# Shaping a minibinder against a Thermomicrobiales toxin

The target is a toxin, or possibly one domain of it, from an uncultured Thermomicrobiales bacterium.

Target sequence: MPVRNRRLILLPEAGRDVQAALHFTRERWGARQRSKYRSLLYDAMRGLIAYPELGPARDDLFPGCRSLPTGQHTVYYRITDAEIVVVRVLHRHQDAGELIRP

Starting binder, 84 residues: GEVVFDDDDGREDADADDFAALLRALRLQFEALRDSIKDPDSEKGKKIKKILKLLAAASKNRKDRKLRDKSYKKIKAVVQKVFQ

Co-folded model of the target and the binder:
Amino acid sequence: MPVRNRRLILLPEAGRDVQAALHFTRERWGARQRSKYRSLLYDAMRGLIAYPELGPARDDLFPGCRSLPTGQHTVYYRITDAEIVVVRVLHRHQDAGELIRP
Amino acid sequence: GEVVFDDDDGREDADADDFAALLRALRLQFEALRDSIKDPDSEKGKKIKKILKLLAAASKNRKDRKLRDKSYKKIKAVVQKVFQ
């Protein structure tokens, strides 16, 4: 069985999603809450490196898509042999079907 | 991309660190859900209670790979039911 050696990659749009979420958190609740929320998001994504099948399948969005709700956002990702690829990090009230393009 | 995590951060026990990160994130998520749920005795409320117990038990055995894998299988099953 392959040992765990996958990399975590955030696509550019997912990186922008995270920055927007953290900026909003800082503006609304201050720097301490931004720091805590950043740790929550990155802890969840790091956990997927070793445990990539945790999130339910969302093949309705695109083949191989999985989702993991985290805080007020959901991490949308896919798994390859070498990578966990985070495609988007969307607020729970955003419509993933409209915002995620295959 | 703009933000990249490298899975080789120089630590000797990266799987245990990633498991610990997973447990921290899930615990915070499910504690928030527990605190916000209107009916803790609902099926969703019961699953939230179950996952918090599984997370607490898993935290005691983070250093043992076999116990981590057993804990993960239980946690995965309940997490997927809650988030479906």
């Amino acid at each position: 069985m392959p040992v765990r050696n996958r990399r975590l990659i955030l696509l550019p749009e997912a990186g922008r999603d995270v920055q927007a979420a953290l900026h909003f958190t800082r503006e609304r609740w201050g720097a301490r809450q931004r720091s805590k929320y950043r740790s929550l998001l990155y802890d969840a994504m790091r956990g997927l490196i070793a445990y990539p099948e945790l999130g339910p399948a969302r093949d309705d969005l695109f083949p191989g898509c999985r989702s993991l709700p985290t805080g007020q956002h959901t991490v949308y990702y896919r798994i390859t042999d070498a990578e966990i690829v985070v495609v988007r990090v969307l607020h729970r009230h955003q419509d993933a079907g409209e915002l995620i393009r295959p | 991309g703009e933000v990249v995590f490298d899975d080789d951060d120089g630590r000797e026990d990266a799987d245990a660190d990633d498991f610990a990160a997973l447990l921290r994130a899930l615990r915070l998520q499910f504690e928030a859900l527990r605190d916000s749920i209107k009916d803790p005795d609902s099926e969703k409320g019961k699953k939230i209670k179950k996952i918090l117990k599984l997370l607490a038990a898993a935290s005691k055995n983070r250093k043992d790979r076999k116990l981590r894998d057993k804990s993960y299988k239980k946690i995965k099953a309940v997490v997927q039911k809650v988030f479906q």

The site spans the target's strand R7–L10, a helix carrying L40, D43, R46 and A50, the following loop from Y51 to P56, and a patch at P69–G71. All structures and binding effects here come from computation, not measurement.

Every change is to the binder. Each mutant is built on the running best, initially the starting binder, and its changes carry forward only if it is predicted to bind better.

## Mutant 1

What does D18W/L22N/F83W do in the binder's first and third helices?

Result: A large predicted loss, with no reliable pose. Previously D18 lay against the target's A50, L22 against its G47, Y51 and L54, and F83 against its P56 and P69. Polar asparagine may suit that greasy surface poorly, or the tryptophans may crowd it.

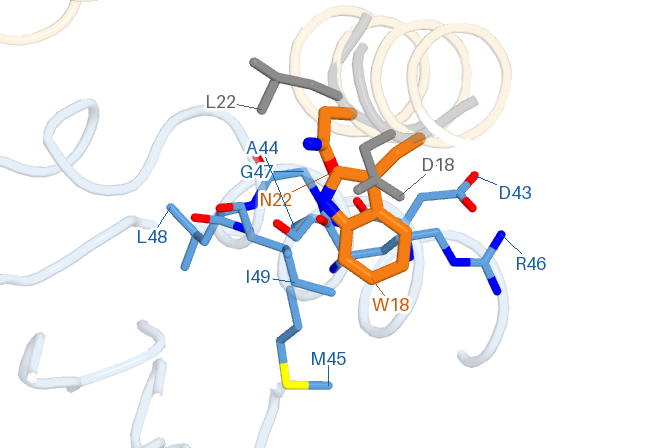
D18W and L22N overlaid on the earlier pose near target D43–I49, with old side chains gray, new ones orange and target residues blue. In every panel, a dashed line is a polar contact in that particular model; the text follows the consensus of the predictions, so the two can differ.

## Mutant 2

How does Q84Y, at the binder's very end, fare?

Result: Computed binding drops sharply, and the binder cannot be placed with confidence. Q84 only grazed the target's P56, so its contacts do not explain this.

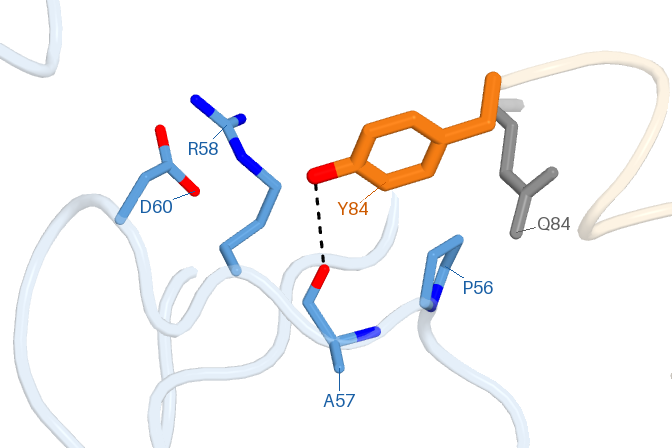
Q84Y beside target P56, A57, R58 and D60.

## Mutant 3

What happens with E2W/V3M/Q80H, spanning the first strand and third helix?

Result: It is predicted to bind worse. W2 reaches the target's P12, but M3 loses valine's backbone hydrogen bond to target L10, and binder F5 loses its own to L8. H80 keeps bonds to the target's E53 and L54 but not G55. Looser strand pairing may contribute.

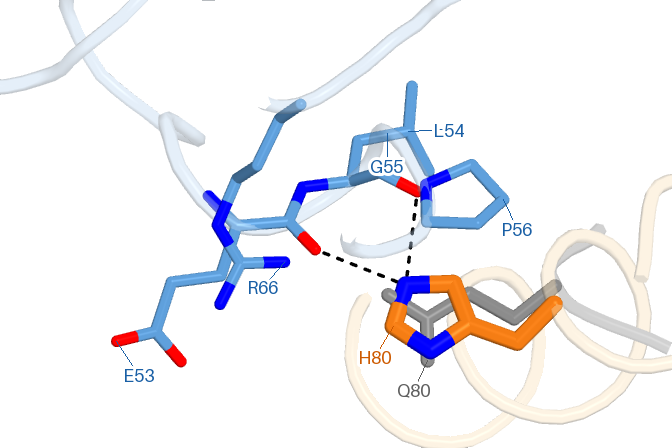
Q80H beside target E53–P56.

## Mutant 4

What about R24Q, in the first helix?

Result: It comes out far behind in the prediction, without a trustworthy pose. R24 formed a salt bridge with the target's D43. Neutral glutamine cannot, which suggests that this pairing outweighs any repulsion from nearby target R46.

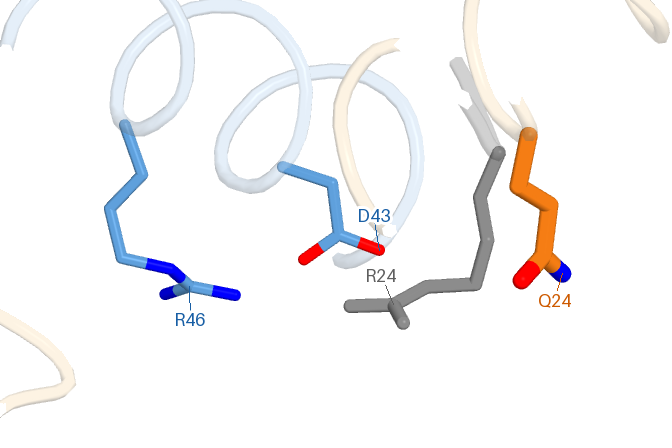
R24Q with target D43 and R46.

## Mutant 5

How does L26K, further along that helix, compare?

Result: The modelled interaction gets much weaker, and its geometry is uncertain. L26 rested on the target's L54, and a charged lysine probably fits badly into that hydrophobic contact.

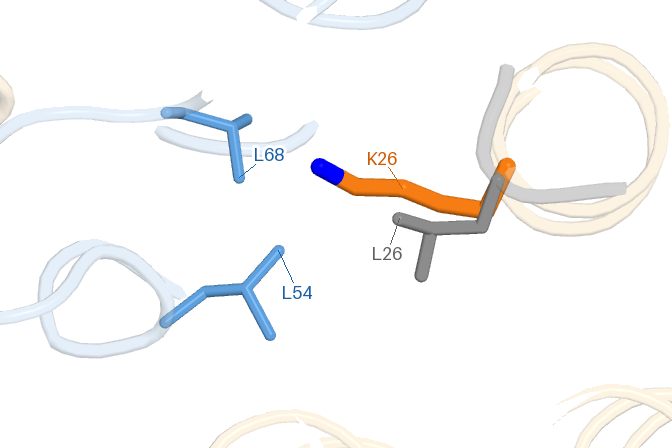
L26K overlaid on the earlier pose near target L54 and L68.

## Mutant 6

What does Q29H/R68L/Y72H do across the first and third helices?

Result: It is predicted to bind much worse. H29 keeps glutamine's hydrogen bond to the target's G71 and adds one to H73, while position 68 still only brushes target Y51. However, H72 loses tyrosine's bond to the target's L54 backbone, and binder R24 loses its salt bridge. Those losses may outweigh the additions.

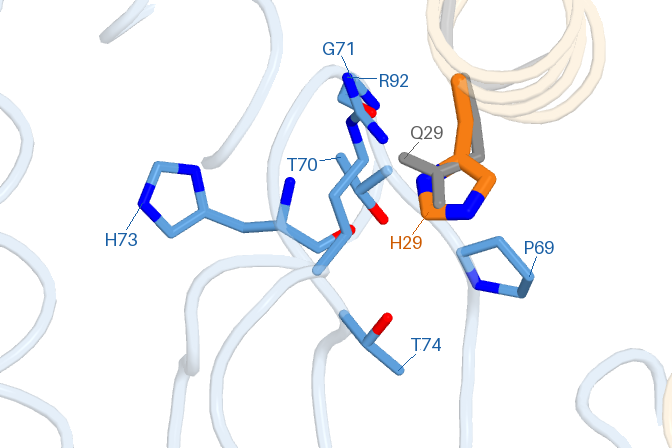
Q29H near target P69–G71, H73 and R92, with the old binder overlaid on the new pose.

## Mutant 7

What follows from the charge reversal D7R, in the loop after the first strand?

Result: Computed binding goes down. D7 touched the target's N5; arginine reaches its I49 but brings positive charge near its R4, a plausible penalty. The strand pairing also shifts, with target L10 bonding to binder E2 instead of V3.

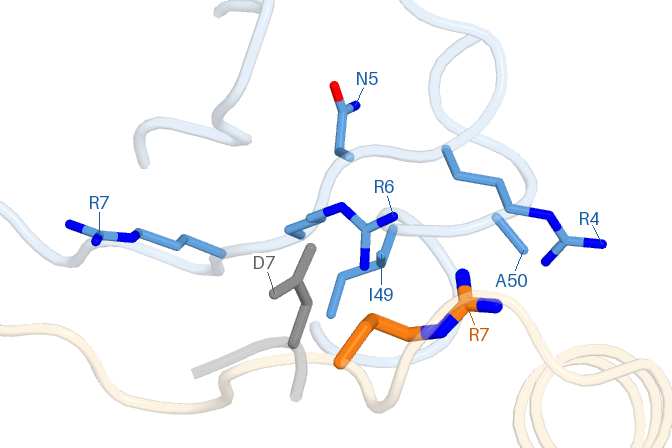
D7R beside target R4–R7 and I49.

## Mutant 8

How does D18L fare in the first helix?

Result: A predicted gain, making this the running best. Aspartate rested only on the target's A50, whereas leucine also covers I49 and R46. A nonpolar side chain probably suits this patch, including arginine's hydrocarbon stem. The strand shifts as in mutant 7, so that shift alone is an unlikely explanation.

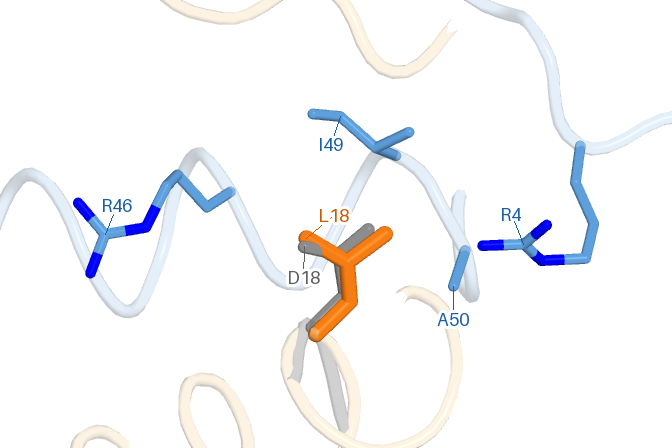
D18L with target R46, I49 and A50.

## Mutant 9

What does L18Y do at the same position?

Result: Predicted binding is about unchanged, so leucine stays. Tyrosine covers the same target residues, R46, I49 and A50, suggesting that a ring fits but adds little.

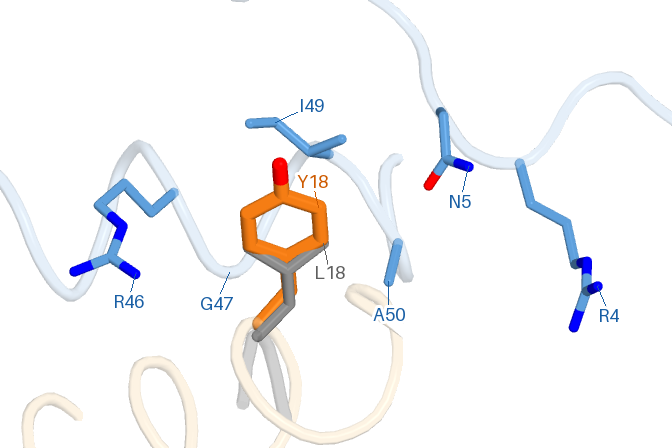
L18Y with target R46, I49 and A50.

## Mutant 10

What happens with E2S/D15E/R24Q, near the N-terminus and in the first helix?

Result: Computed binding falls steeply, and the pose moves. E15 gains a salt bridge to the target's R4, but position 2 loses its backbone bond to L10, and Q24 has no lasting contact with D43. The result echoes R24Q alone, though the other changes may contribute.

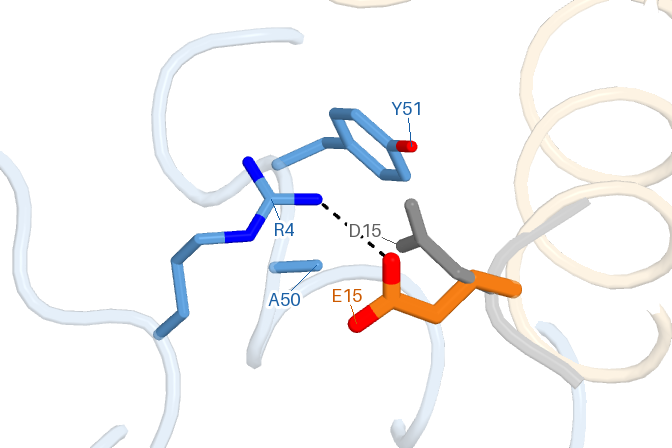
D15E near target R4, A50 and Y51, with the old binder overlaid on the new pose.

## Mutant 11

How does Y72S, in the third helix, compare?

Result: A large predicted loss. Tyrosine lay against the target's Y51 and L54 and hydrogen-bonded to the L54 backbone. Serine retains only Y51, and binder L26 also loses L54. Tyrosine's reach and hydroxyl both seem useful, since histidine lost that bond too.

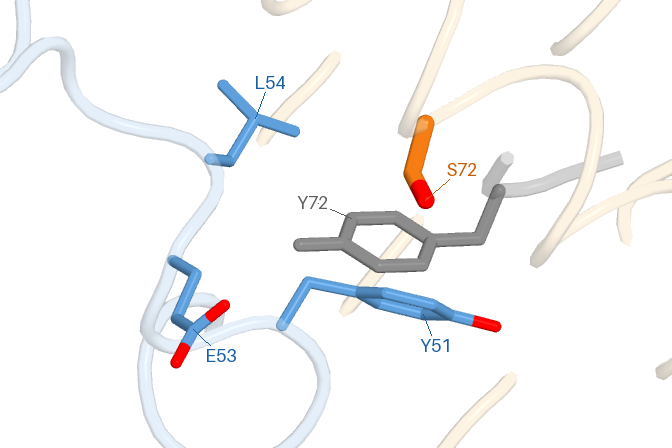
Y72S with target Y51, E53 and L54.

## Mutant 12

What does V3I/D9G/L28I do in the strand, loop and first helix?

Result: It comes out ahead in the prediction and becomes the running best. Position 3 now only skims the target's I9, position 9 remains peripheral, and I28 meets target L40 as leucine did. These contacts do not explain the gain, and no single change can be credited.

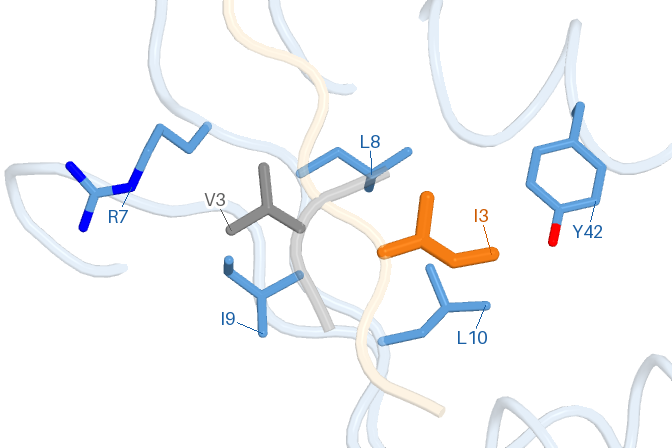
V3I beside target R7–L10 and Y42.

## Mutant 13

What about V4Y/A21E/Q29I, in the strand and first helix?

Result: The modelled interaction weakens greatly. Binder positions 4 and 5 lose their backbone bonds to the target's L8. E21 pairs with target R46 but sits against negatively charged D43, where alanine was neutral. I29 reaches target L40 but gives up the G71 bond. Any of these could matter.

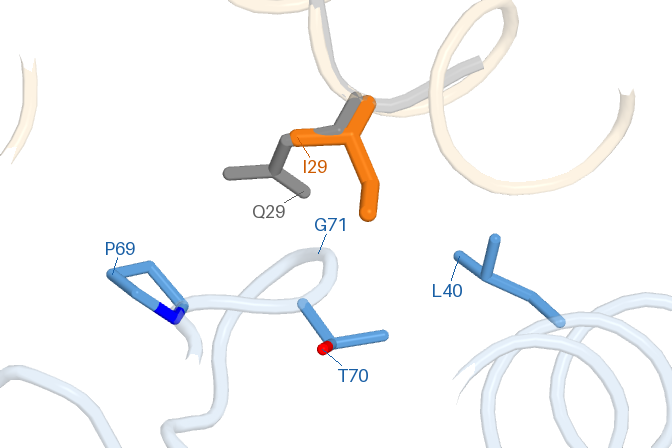
Q29I with target L40 and P69–G71.

## Mutant 14

How does L22M, midway along the first helix, fare?

Result: Computed binding goes up, giving a new running best. Methionine keeps the target's Y51 and L54 but no longer contacts G47, and binder V4 loses its bond to target L8. The contacts offer no clear reason; the flexible nonpolar chain may simply fit better.

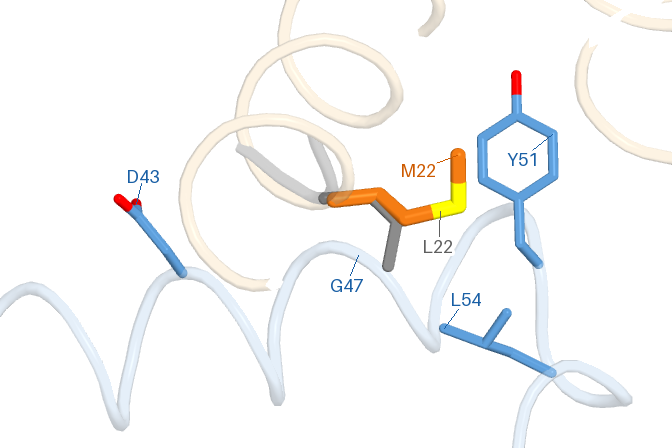
L22M with target G47, Y51 and L54.

## Mutant 15

What follows from A21L/R24Q/A25S, clustered on the first helix?

Result: It is predicted to bind far worse. L21 adds contact with the target's R46, and S25 bonds to its A44 backbone but leaves D43. Q24 hardly reaches D43, so the missing salt bridge is again a likely contributor.

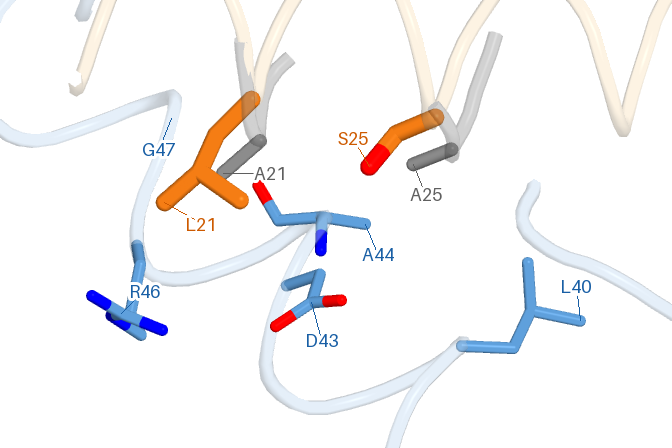
A25S and A21L near target D43, A44 and R46.

## Mutant 16

What does D17E do early in the first helix?

Result: The prediction is essentially level, so D17 stays. The longer glutamate turns a glancing contact with the target's R46 into a salt bridge, perhaps one too exposed to water to help.

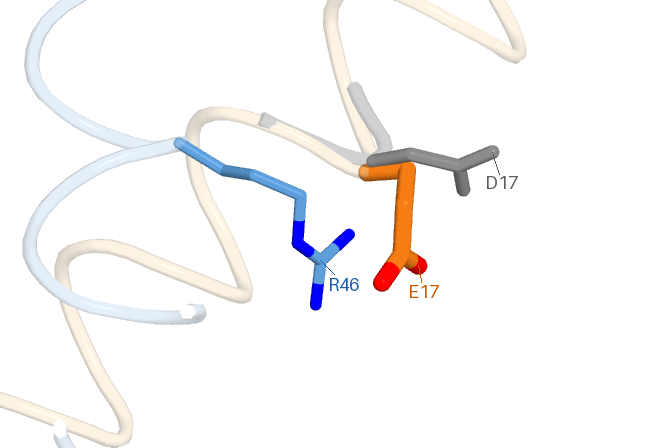
D17E with target R46.

## Mutant 17

How does D15N/L18F/Q29M, along the first helix, compare?

Result: It falls far behind in the prediction. Position 15 stays marginal, and F18 retains leucine's contacts. M29 trades the target's T70 and the G71 hydrogen bond for P69. Since tyrosine was tolerated at 18, position 29 is a likelier cause, though it was never changed alone.

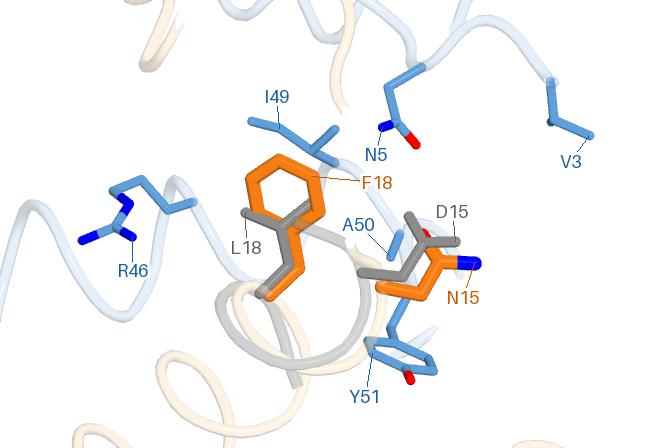
L18F and D15N near target N5, R46 and I49–Y51.

## Mutant 18

What happens with G9V, in the loop after the strand?

Result: Computed binding holds about steady, so G9 stays. Glycine only brushed the target's N5, while valine rests on its R4, N5 and I49. Binder F5 loses target R46, possibly offsetting this.

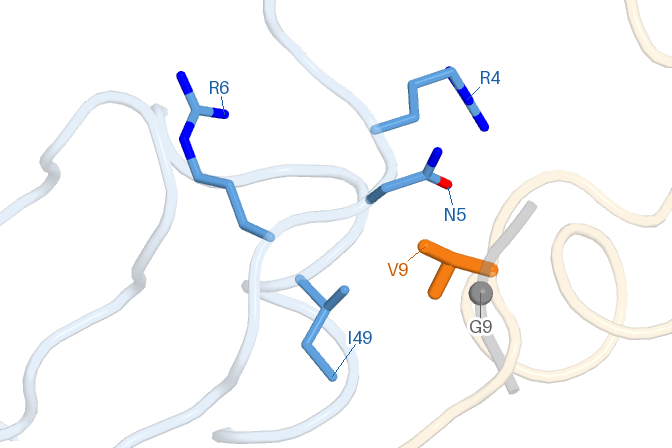
G9V beside target R4–R6 and I49.

## What this target wants

The overall best is mutant 14, carrying V3I/D9G/D18L/L22M/L28I. It is predicted to bind far better than the start, with a confidently modelled interface.

Final sequence: GEIVFDDDGGREDADADLFAAMLRALRIQFEALRDSIKDPDSEKGKKIKKILKLLAAASKNRKDRKLRDKSYKKIKAVVQKVFQ

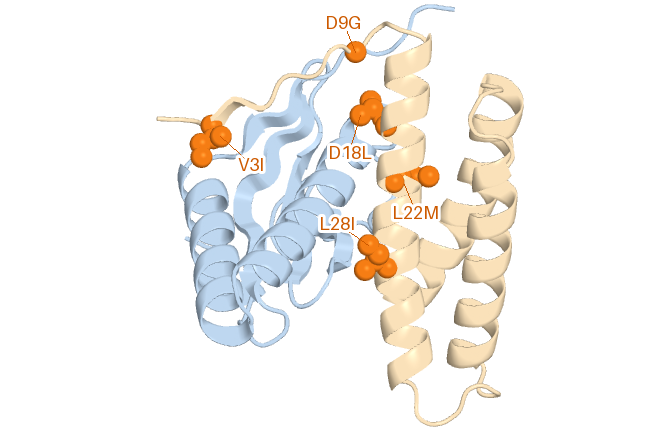
The final complex, with the target pale blue, the binder pale orange and side chains that differ from the start as orange spheres.

The predictions favor hydrophobic cover for the target's Y51 and L54, supplied by binder F19, M22, L26, Y72 and V79. Position 18 does well with leucine or tyrosine against the target's R46, I49 and A50. At the edges, binder F5 pairs with target L8, I28 meets L40, and F83 covers P56 and P69.

Among polar contacts, they most clearly favor binder R24 opposite target D43, and Y72 reaching the target's L54 backbone. The best design also keeps Q29 bonded to target G71, and K76 and Q80 engaging target E53, with small alanines at 21 and 25, though none of these was tested alone.

The predictions argue against glutamine at 24, lysine at 26, serine at 72, arginine at 7 and tyrosine at 84. Extra contacts at the rim, as with E17 or V9, bring no computed gain by themselves.